Engineer: What surface of the target does the binder cover, and what sequences are we starting from?

Target sequence: MDYLENARRIFKEDYFATEAAGIVIDEVEPGYAKCTMPLGKIHKNAAGNVMGGAVFTLADFAFGVAANTEERVSTVSLTSEIRFIGFSKGSVLTAEARRIREGKSVAFYDVEVCDDLGTVVAKVAMTGARKVFQA

Starting nanobody sequence: QVQLQESGGGLVQPGGSLRLSCTASESTDDIHLMGWYRQISGKERELVARIYNSNGRIDYSDSVKGRFTITRDNTKNTVYLQMNSLKRGDTAVYYCNALELLKKGTDWIWGQGTQVTVSS

This is the structural model for those sequences.
């Protein structure tokens, strides 16, 4: 199965992430995703720093991609805790979402956001609500 | 693999204009964005302008906003940078770049660069 091709086709219509924030999907496997967000003015706050909401958008999108690799599974965010660790002076952010544990109805993920200069920008703890559908 | 070919650099007087072109060697269907960076002597590369393939959104650096215009011709796989009201501070090597979506991952692609010199 080509998880990356499927994710790019399916998540193309997450327009806030893909068109407004400009996020692209780099890598996808069950329980893992890597996504990239080139930074522009739209991502900056009035002080010229990367806006926290843009960082979270990237992390949340990467979580959604990593947690929704199976046709008959829908996983949505239930809770998220973001810690903003460092200020980026880079030009690109990358998020890596990794599954920690998955049960029938709940899944736990970590997402780390770094920039192209090696700055750890944020760490996010995600809990997802999981549903499995029958054909 | 996509390759980028720039043209249009040169010598111009302050207040003058130049138009840079960048042509992709293949269809831009798998290109997320194309744009221009520049490197002023003694400084790091900085974003000048870029255009997103999916919706046509454009980012400009503050230093060029209102003076430079980026446009895209999808039929020729080409982006243009119209540079008006040029200043001596715009002297730099201008690089075309693109973010290509690959079957595995993504890749930043850079052109060879074209020199723009603003001098009287």
């Amino acid at each position: 199965m080509d998880y990356l091709e499927n994710a790019r086709r399916i998540f193309k219509e997450d327009y806030f992430a893909t068109e407004a924030a400009g996020i692209v999907i780099d890598e996808v496997e069950p329980g893992y995703a890597k996504c990239t967000m080139p930074l522009g003015k739209i991502h900056k706050n009035a002080a010229g720093n990367v806006m926290g909401g843009a960082v979270f958008t990237l992390a949340d999108f990467a979580f959604g991609v990593a947690a929704n690799t199976e046709e008959r599974v829908s996983t949505v965010s239930l809770t998220s805790e973001i810690r903003f660790i460092g200020f980026s002076k880079g030009s690109v952010l990358t998020a890596e979402a990794r599954r920690i544990r998955e049960g029938k109805s709940v899944a736990f993920y970590d997402v780390e956001v770094c920039d192209d200069l090696g700055t750890v920008v944020a760490k996010v703890a995600m809990t997802g609500a999981r549903k499995v559908f029958q054909a | 693999q996509v390759q980028l070919q720039e043209s249009g650099g040169g010598l111009v007087q302050p207040g003058g204009s130049l138009r840079l072109s960048c042509t992709a060697s293949e269809s831009t269907d798998d290109i997320h964005l194309m744009g221009w960076y520049r490197q002023i002597s003694g400084k790091e590369r900085e974003l000048v302008a870029r255009i997103y393939n999916s919706n046509g959104r454009i980012d400009y650096s503050d230093s060029v906003k209102g003076r430079f215009t980026i446009t895209r011709d999808n039929t020729k796989n080409t982006v243009y940078l119209q540079m008006n009201s040029l200043k001596r501070g715009d002297t730099a090597v201008y690089y075309c770049n693109a973010l290509e979506l690959l079957k595995k991952g993504t890749d930043w692609i850079w052109g060879q660069g074209t020199q723009v010199t603003v001098s009287s």

Analyst: The target is a bacterial thioesterase domain-containing protein. The nanobody lies across a patch of strands, including V24, D26 and P38, bordered by loops and by helices carrying R8 and E19. Every structure and binding outcome here is predicted, and none is measured. Numbering runs sequentially along each chain, with no antibody scheme. Each trial is compared with the template, the best design so far.

Engineer: What does L102P do in the binder's CDR3?

Analyst: It comes out far behind in the prediction. L102 hydrogen-bonds to the target's R8 through its backbone, and the variant has no reliable placement. Proline restricts backbone shape, so it may distort the loop that presents this bond.

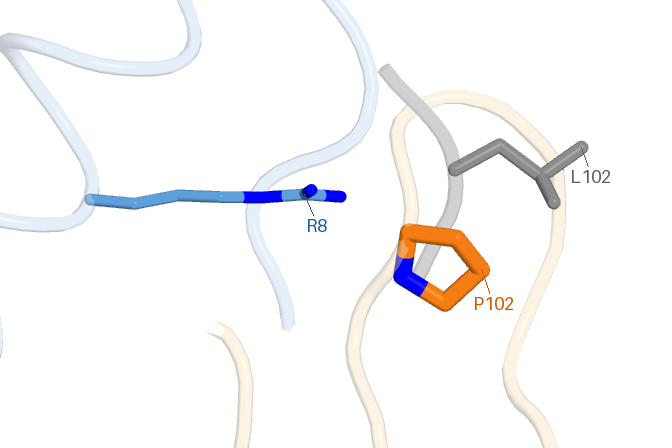
L102P is shown near target R8, with the old side chain gray, the new one orange and target residues blue. These views use one predicted model apiece and draw its polar contacts as dashes; the discussion ignores those that don't recur across predictions.

Engineer: And L99I, also in CDR3?

Analyst: That is predicted to be very damaging. L99 only grazes the target's V24 and P38, yet with isoleucine the binder finds no convincing position. Such light contacts don't explain the loss, though branching closer to the backbone might disturb the loop.

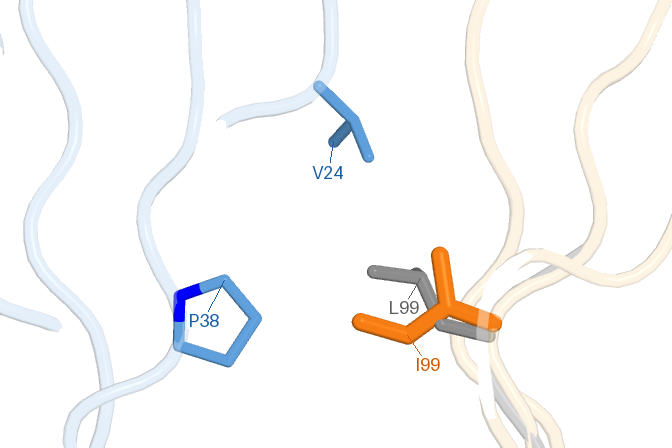
L99I is shown with target V24 and P38.

Engineer: How does H32G fare in CDR1?

Analyst: It is expected to hurt badly. H32 hydrogen-bonds to the backbone of the target's G22 and packs against G22 and V24. Glycine has no side chain for either job, which probably explains why the modelled complex becomes uncertain.

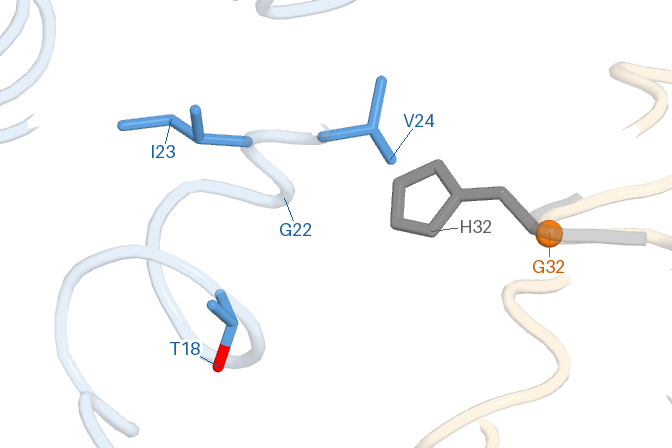
H32G is overlaid on the template's pose beside target G22 and V24.

Engineer: What about its neighbour, with L33I?

Analyst: The prediction puts it far behind. L33 rests against the target's P38, and no trustworthy pose emerges with isoleucine. The two side chains are equally large and similarly hydrophobic, so I infer that shape matters here.

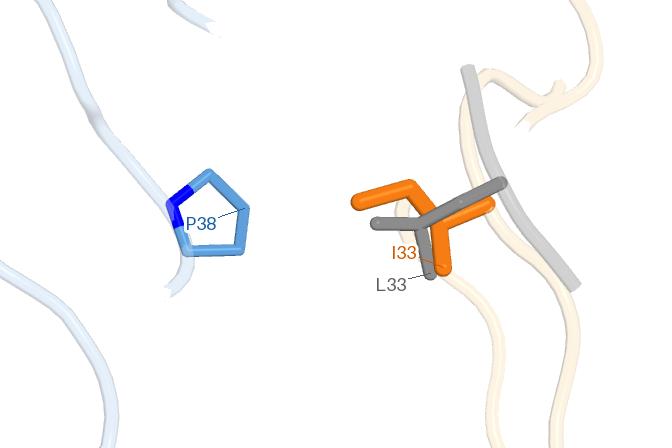
L33I is shown beside target P38.

Engineer: What happens with N55V in CDR2?

Analyst: It is predicted to weaken binding. N55 lies against the target's E19 and hydrogen-bonds to its backbone. Valine's side chain cannot make that bond, a plausible reason why the variant's position is left unresolved.

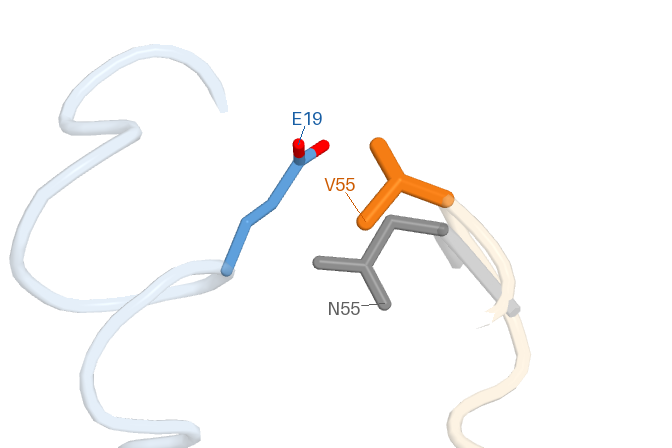
N55V is shown beside target E19.

Engineer: And S54K, next to it?

Analyst: This comes out ahead in the prediction, and K54 enters the template. Serine scarcely reaches the target's E19, whereas lysine packs against it and forms a salt bridge. The longer reach and complementary charge seem to outweigh a loss elsewhere, as the binder's L101 stops packing against target R8.

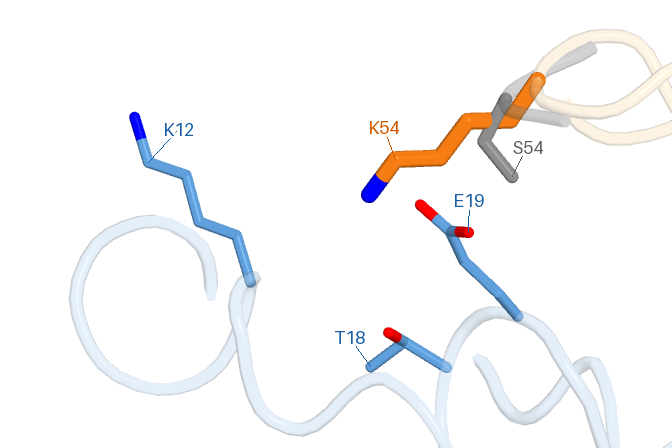
S54K is shown with target K12, T18 and E19.

Engineer: What does T106A do in CDR3?

Analyst: It is predicted to weaken binding greatly. T106 sits against the target's D26 and hydrogen-bonds to it, while the alanine variant cannot be placed with confidence. Losing a hydroxyl that suits the carboxylate, along with some packing surface, probably contributes.

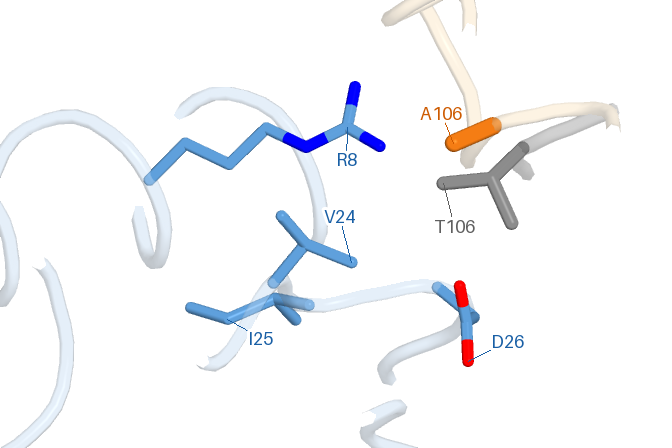
T106A is overlaid on the template's pose near target R8, V24 and D26.

Engineer: How about Y52F in CDR2?

Analyst: It is predicted to be advantageous, so the template now carries S54K/Y52F. Tyrosine only brushes the target's G22 and P38, but phenylalanine packs against P38. Removing the hydroxyl may let the ring settle onto the proline's nonpolar surface.

Other contacts shift too. The binder's L47 now packs against target S91, and its R50 gains packing with P38 and a hydrogen bond to the S91 backbone. Meanwhile binder H32 loses its bond and packing with G22, and K54 loses its packing with E19. The benefit may lie in this whole rearrangement.

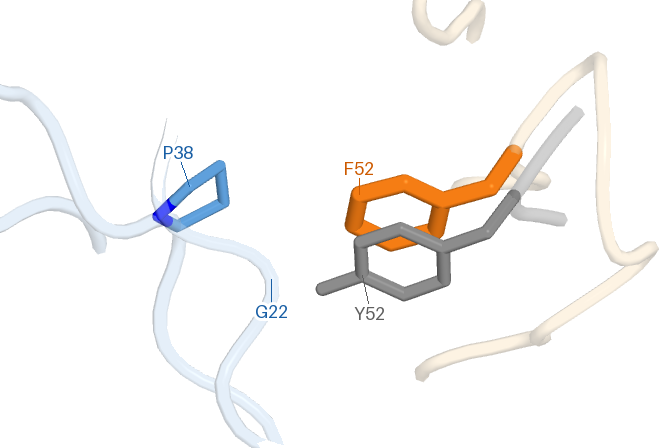
Y52F is shown with target G22 and P38.

Engineer: What does L99I do on this template?

Analyst: Again it falls far behind in the prediction. L99 now makes only glancing contact with the target's V24, and isoleucine once more leaves the pose uncertain. The same result on two templates suggests a structural role that the contacts don't reveal.

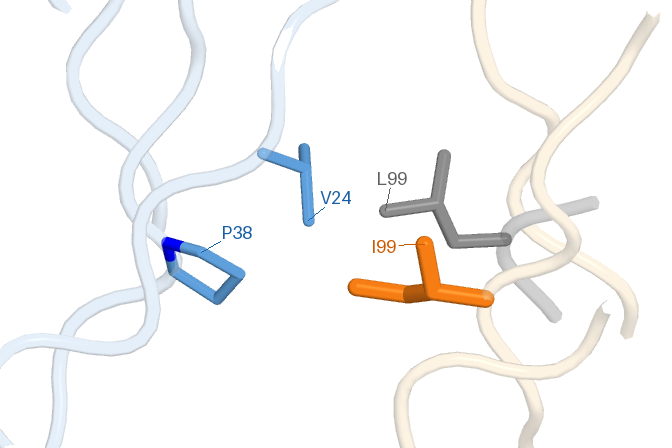
L99I is shown on the updated template with target V24 and P38.

Engineer: And L101Y, further along CDR3?

Analyst: That is expected to hurt severely. In this template L101 just skims the target's R8 and V24, and tyrosine yields no dependable complex. A bulky, rigid ring may not fit there, although the contacts can't confirm it.

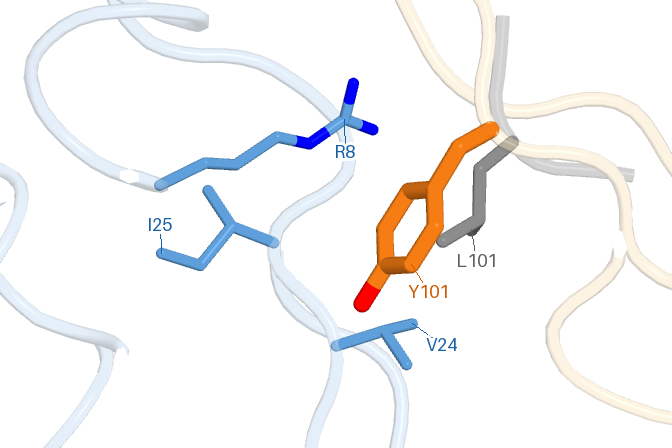
L101Y is shown with target R8, V24 and I25.

Engineer: What comes of L102F?

Analyst: It is predicted to be highly damaging. F102 keeps the same backbone hydrogen bond to the target's R8 as leucine, so the contacts offer no explanation. Taken with the proline result, it suggests that leucine matters for more than that bond, perhaps for the loop's conformation.

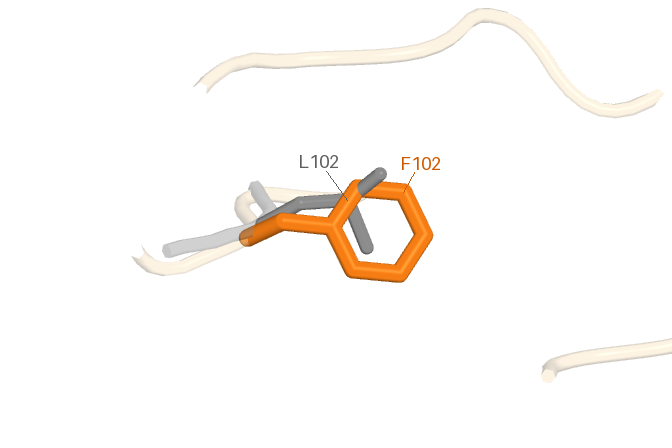
L102F is shown with no target residue close enough to be drawn.

Engineer: How does H32Y do in CDR1?

Analyst: It is predicted to strengthen binding, and Y32 joins K54 and F52 in the template. Histidine was down to packing against the target's V24. Tyrosine keeps that contact and restores the hydrogen bond to the G22 backbone, probably because its longer side chain can span the gap.

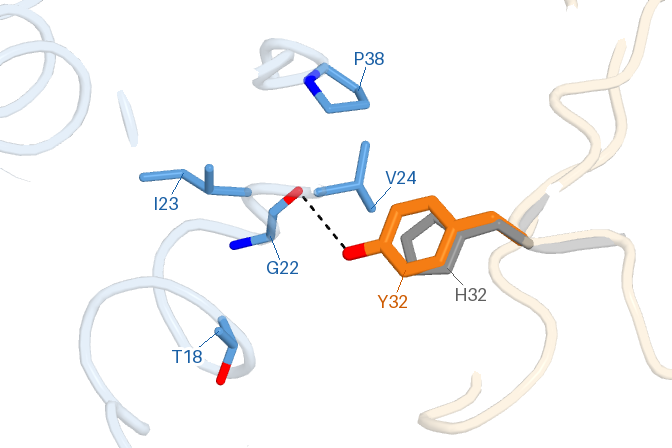
H32Y is shown with target G22, V24 and P38.

Engineer: What about T106Q?

Analyst: It comes out a long way behind in the prediction. Like threonine, glutamine packs against the target's D26 and hydrogen-bonds to it, and it adds a bond to target T36. The contacts don't account for the loss. A long, flexible side chain may cost more to hold in place than the extra bond returns.

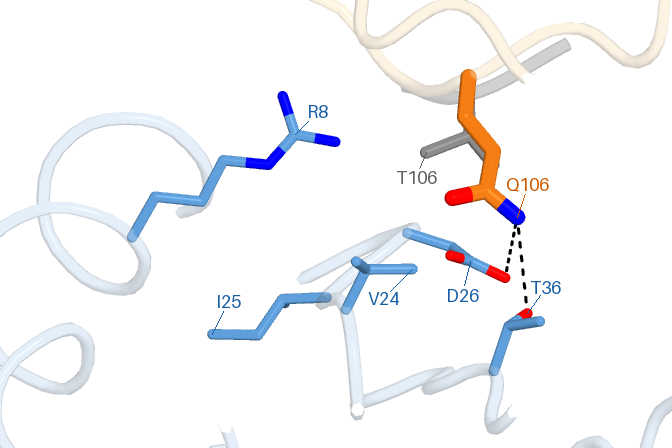
T106Q is shown with target V24, D26 and T36.

Engineer: And Y32L?

Analyst: Predicted binding weakens sharply. Y32 bonds to the target's G22 backbone and packs against V24, while the leucine variant has no credible pose. Leucine offers hydrophobic bulk but neither a ring nor a polar group. Since glycine also loses heavily, this site appears to prefer a flat ring able to hydrogen-bond.

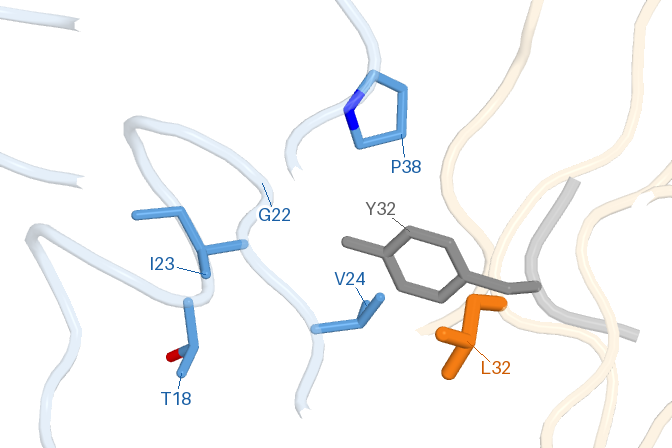
Y32L is shown with target G22, V24 and P38.

Engineer: What does R57K do in CDR2?

Analyst: It is expected to hurt a great deal. R57 began by bonding to the backbone of the target's E19 and A20, but in this template it bonds to that of P38. Lysine bonds to the A20 backbone instead. The binder's Y32 gains packing with G22, while its L47 loses packing with S91. The charge is unchanged, so arginine's reach and broad guanidinium group may be what helps seat the binder.

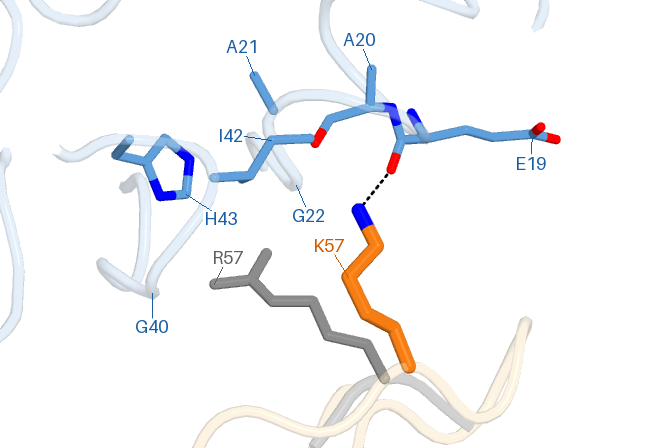
R57K is shown with target E19, A20 and G22.

Engineer: How does T106D fare?

Analyst: It is predicted to be strongly damaging. Threonine's bond and packing with the target's D26 give way to an unresolved pose, and repulsion between two aspartates is a likely cause. With alanine and glutamine also far behind, the position seems to suit a compact, uncharged hydrogen-bond donor.

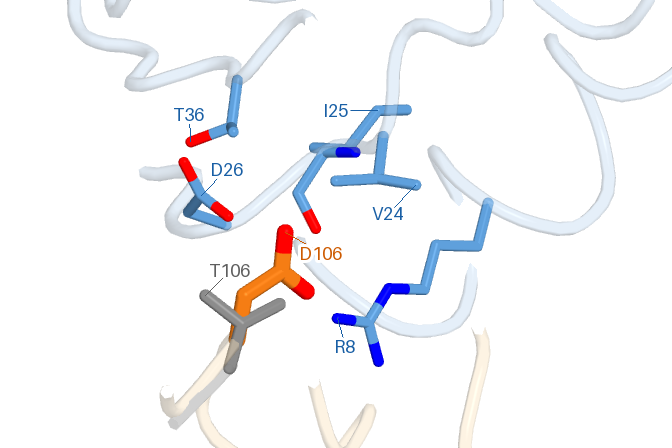
T106D is overlaid on the template's pose near target R8, D26 and T36.

Engineer: Which design is best overall?

Analyst: The one carrying H32Y/Y52F/S54K. It comes out far ahead of the start in the prediction, with moderate confidence in its modelled interface.

Final nanobody sequence: QVQLQESGGGLVQPGGSLRLSCTASESTDDIYLMGWYRQISGKERELVARIFNKNGRIDYSDSVKGRFTITRDNTKNTVYLQMNSLKRGDTAVYYCNALELLKKGTDWIWGQGTQVTVSS

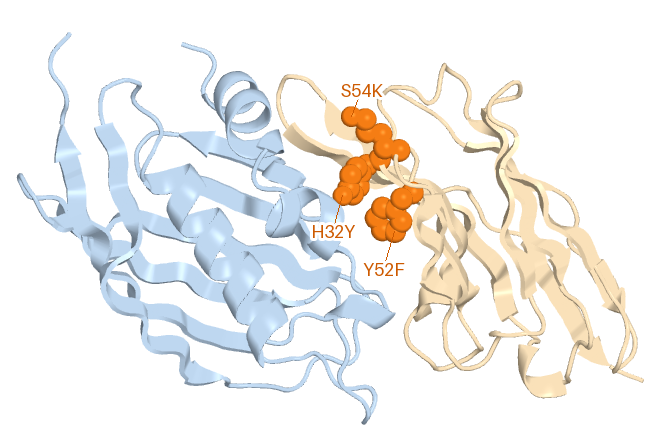
The final complex is shown with the target pale blue, the binder pale orange and the side chains that differ from the start as orange spheres.

Engineer: So what does this target want from a binder?

Analyst: The predictions favor nonpolar packing around the target's P38 and V24, supported by hydrogen bonds to exposed backbone. At P38, that means leucine at binder position 33 and phenylalanine at 52, with R50 and R57 bonding to the backbone there or nearby. At G22 and V24, it means a hydrogen-bonding ring at binder position 32, where tyrosine does best among those tried.

In CDR3, they favor threonine at 106 facing target D26, and leucines at 99, 101 and 102, with the backbones of L102 and G105 bonding to target R8. The binder's W108 also packs against target V92, and its framework residues Y37 and L47 against S91, though none of these is edited. Lysine at 54 and asparagine at 55 are preferred where tested, but their contacts with target E19 are not evident in the final model, so their lasting role is less certain.

The predictions argue against an acid facing D26, proline at 102, aromatic rings at 101 or 102, and glycine or leucine at 32. They also warn against assuming that similar residues are interchangeable, since isoleucine at 33 or 99 and lysine at 57 are all expected to hurt badly.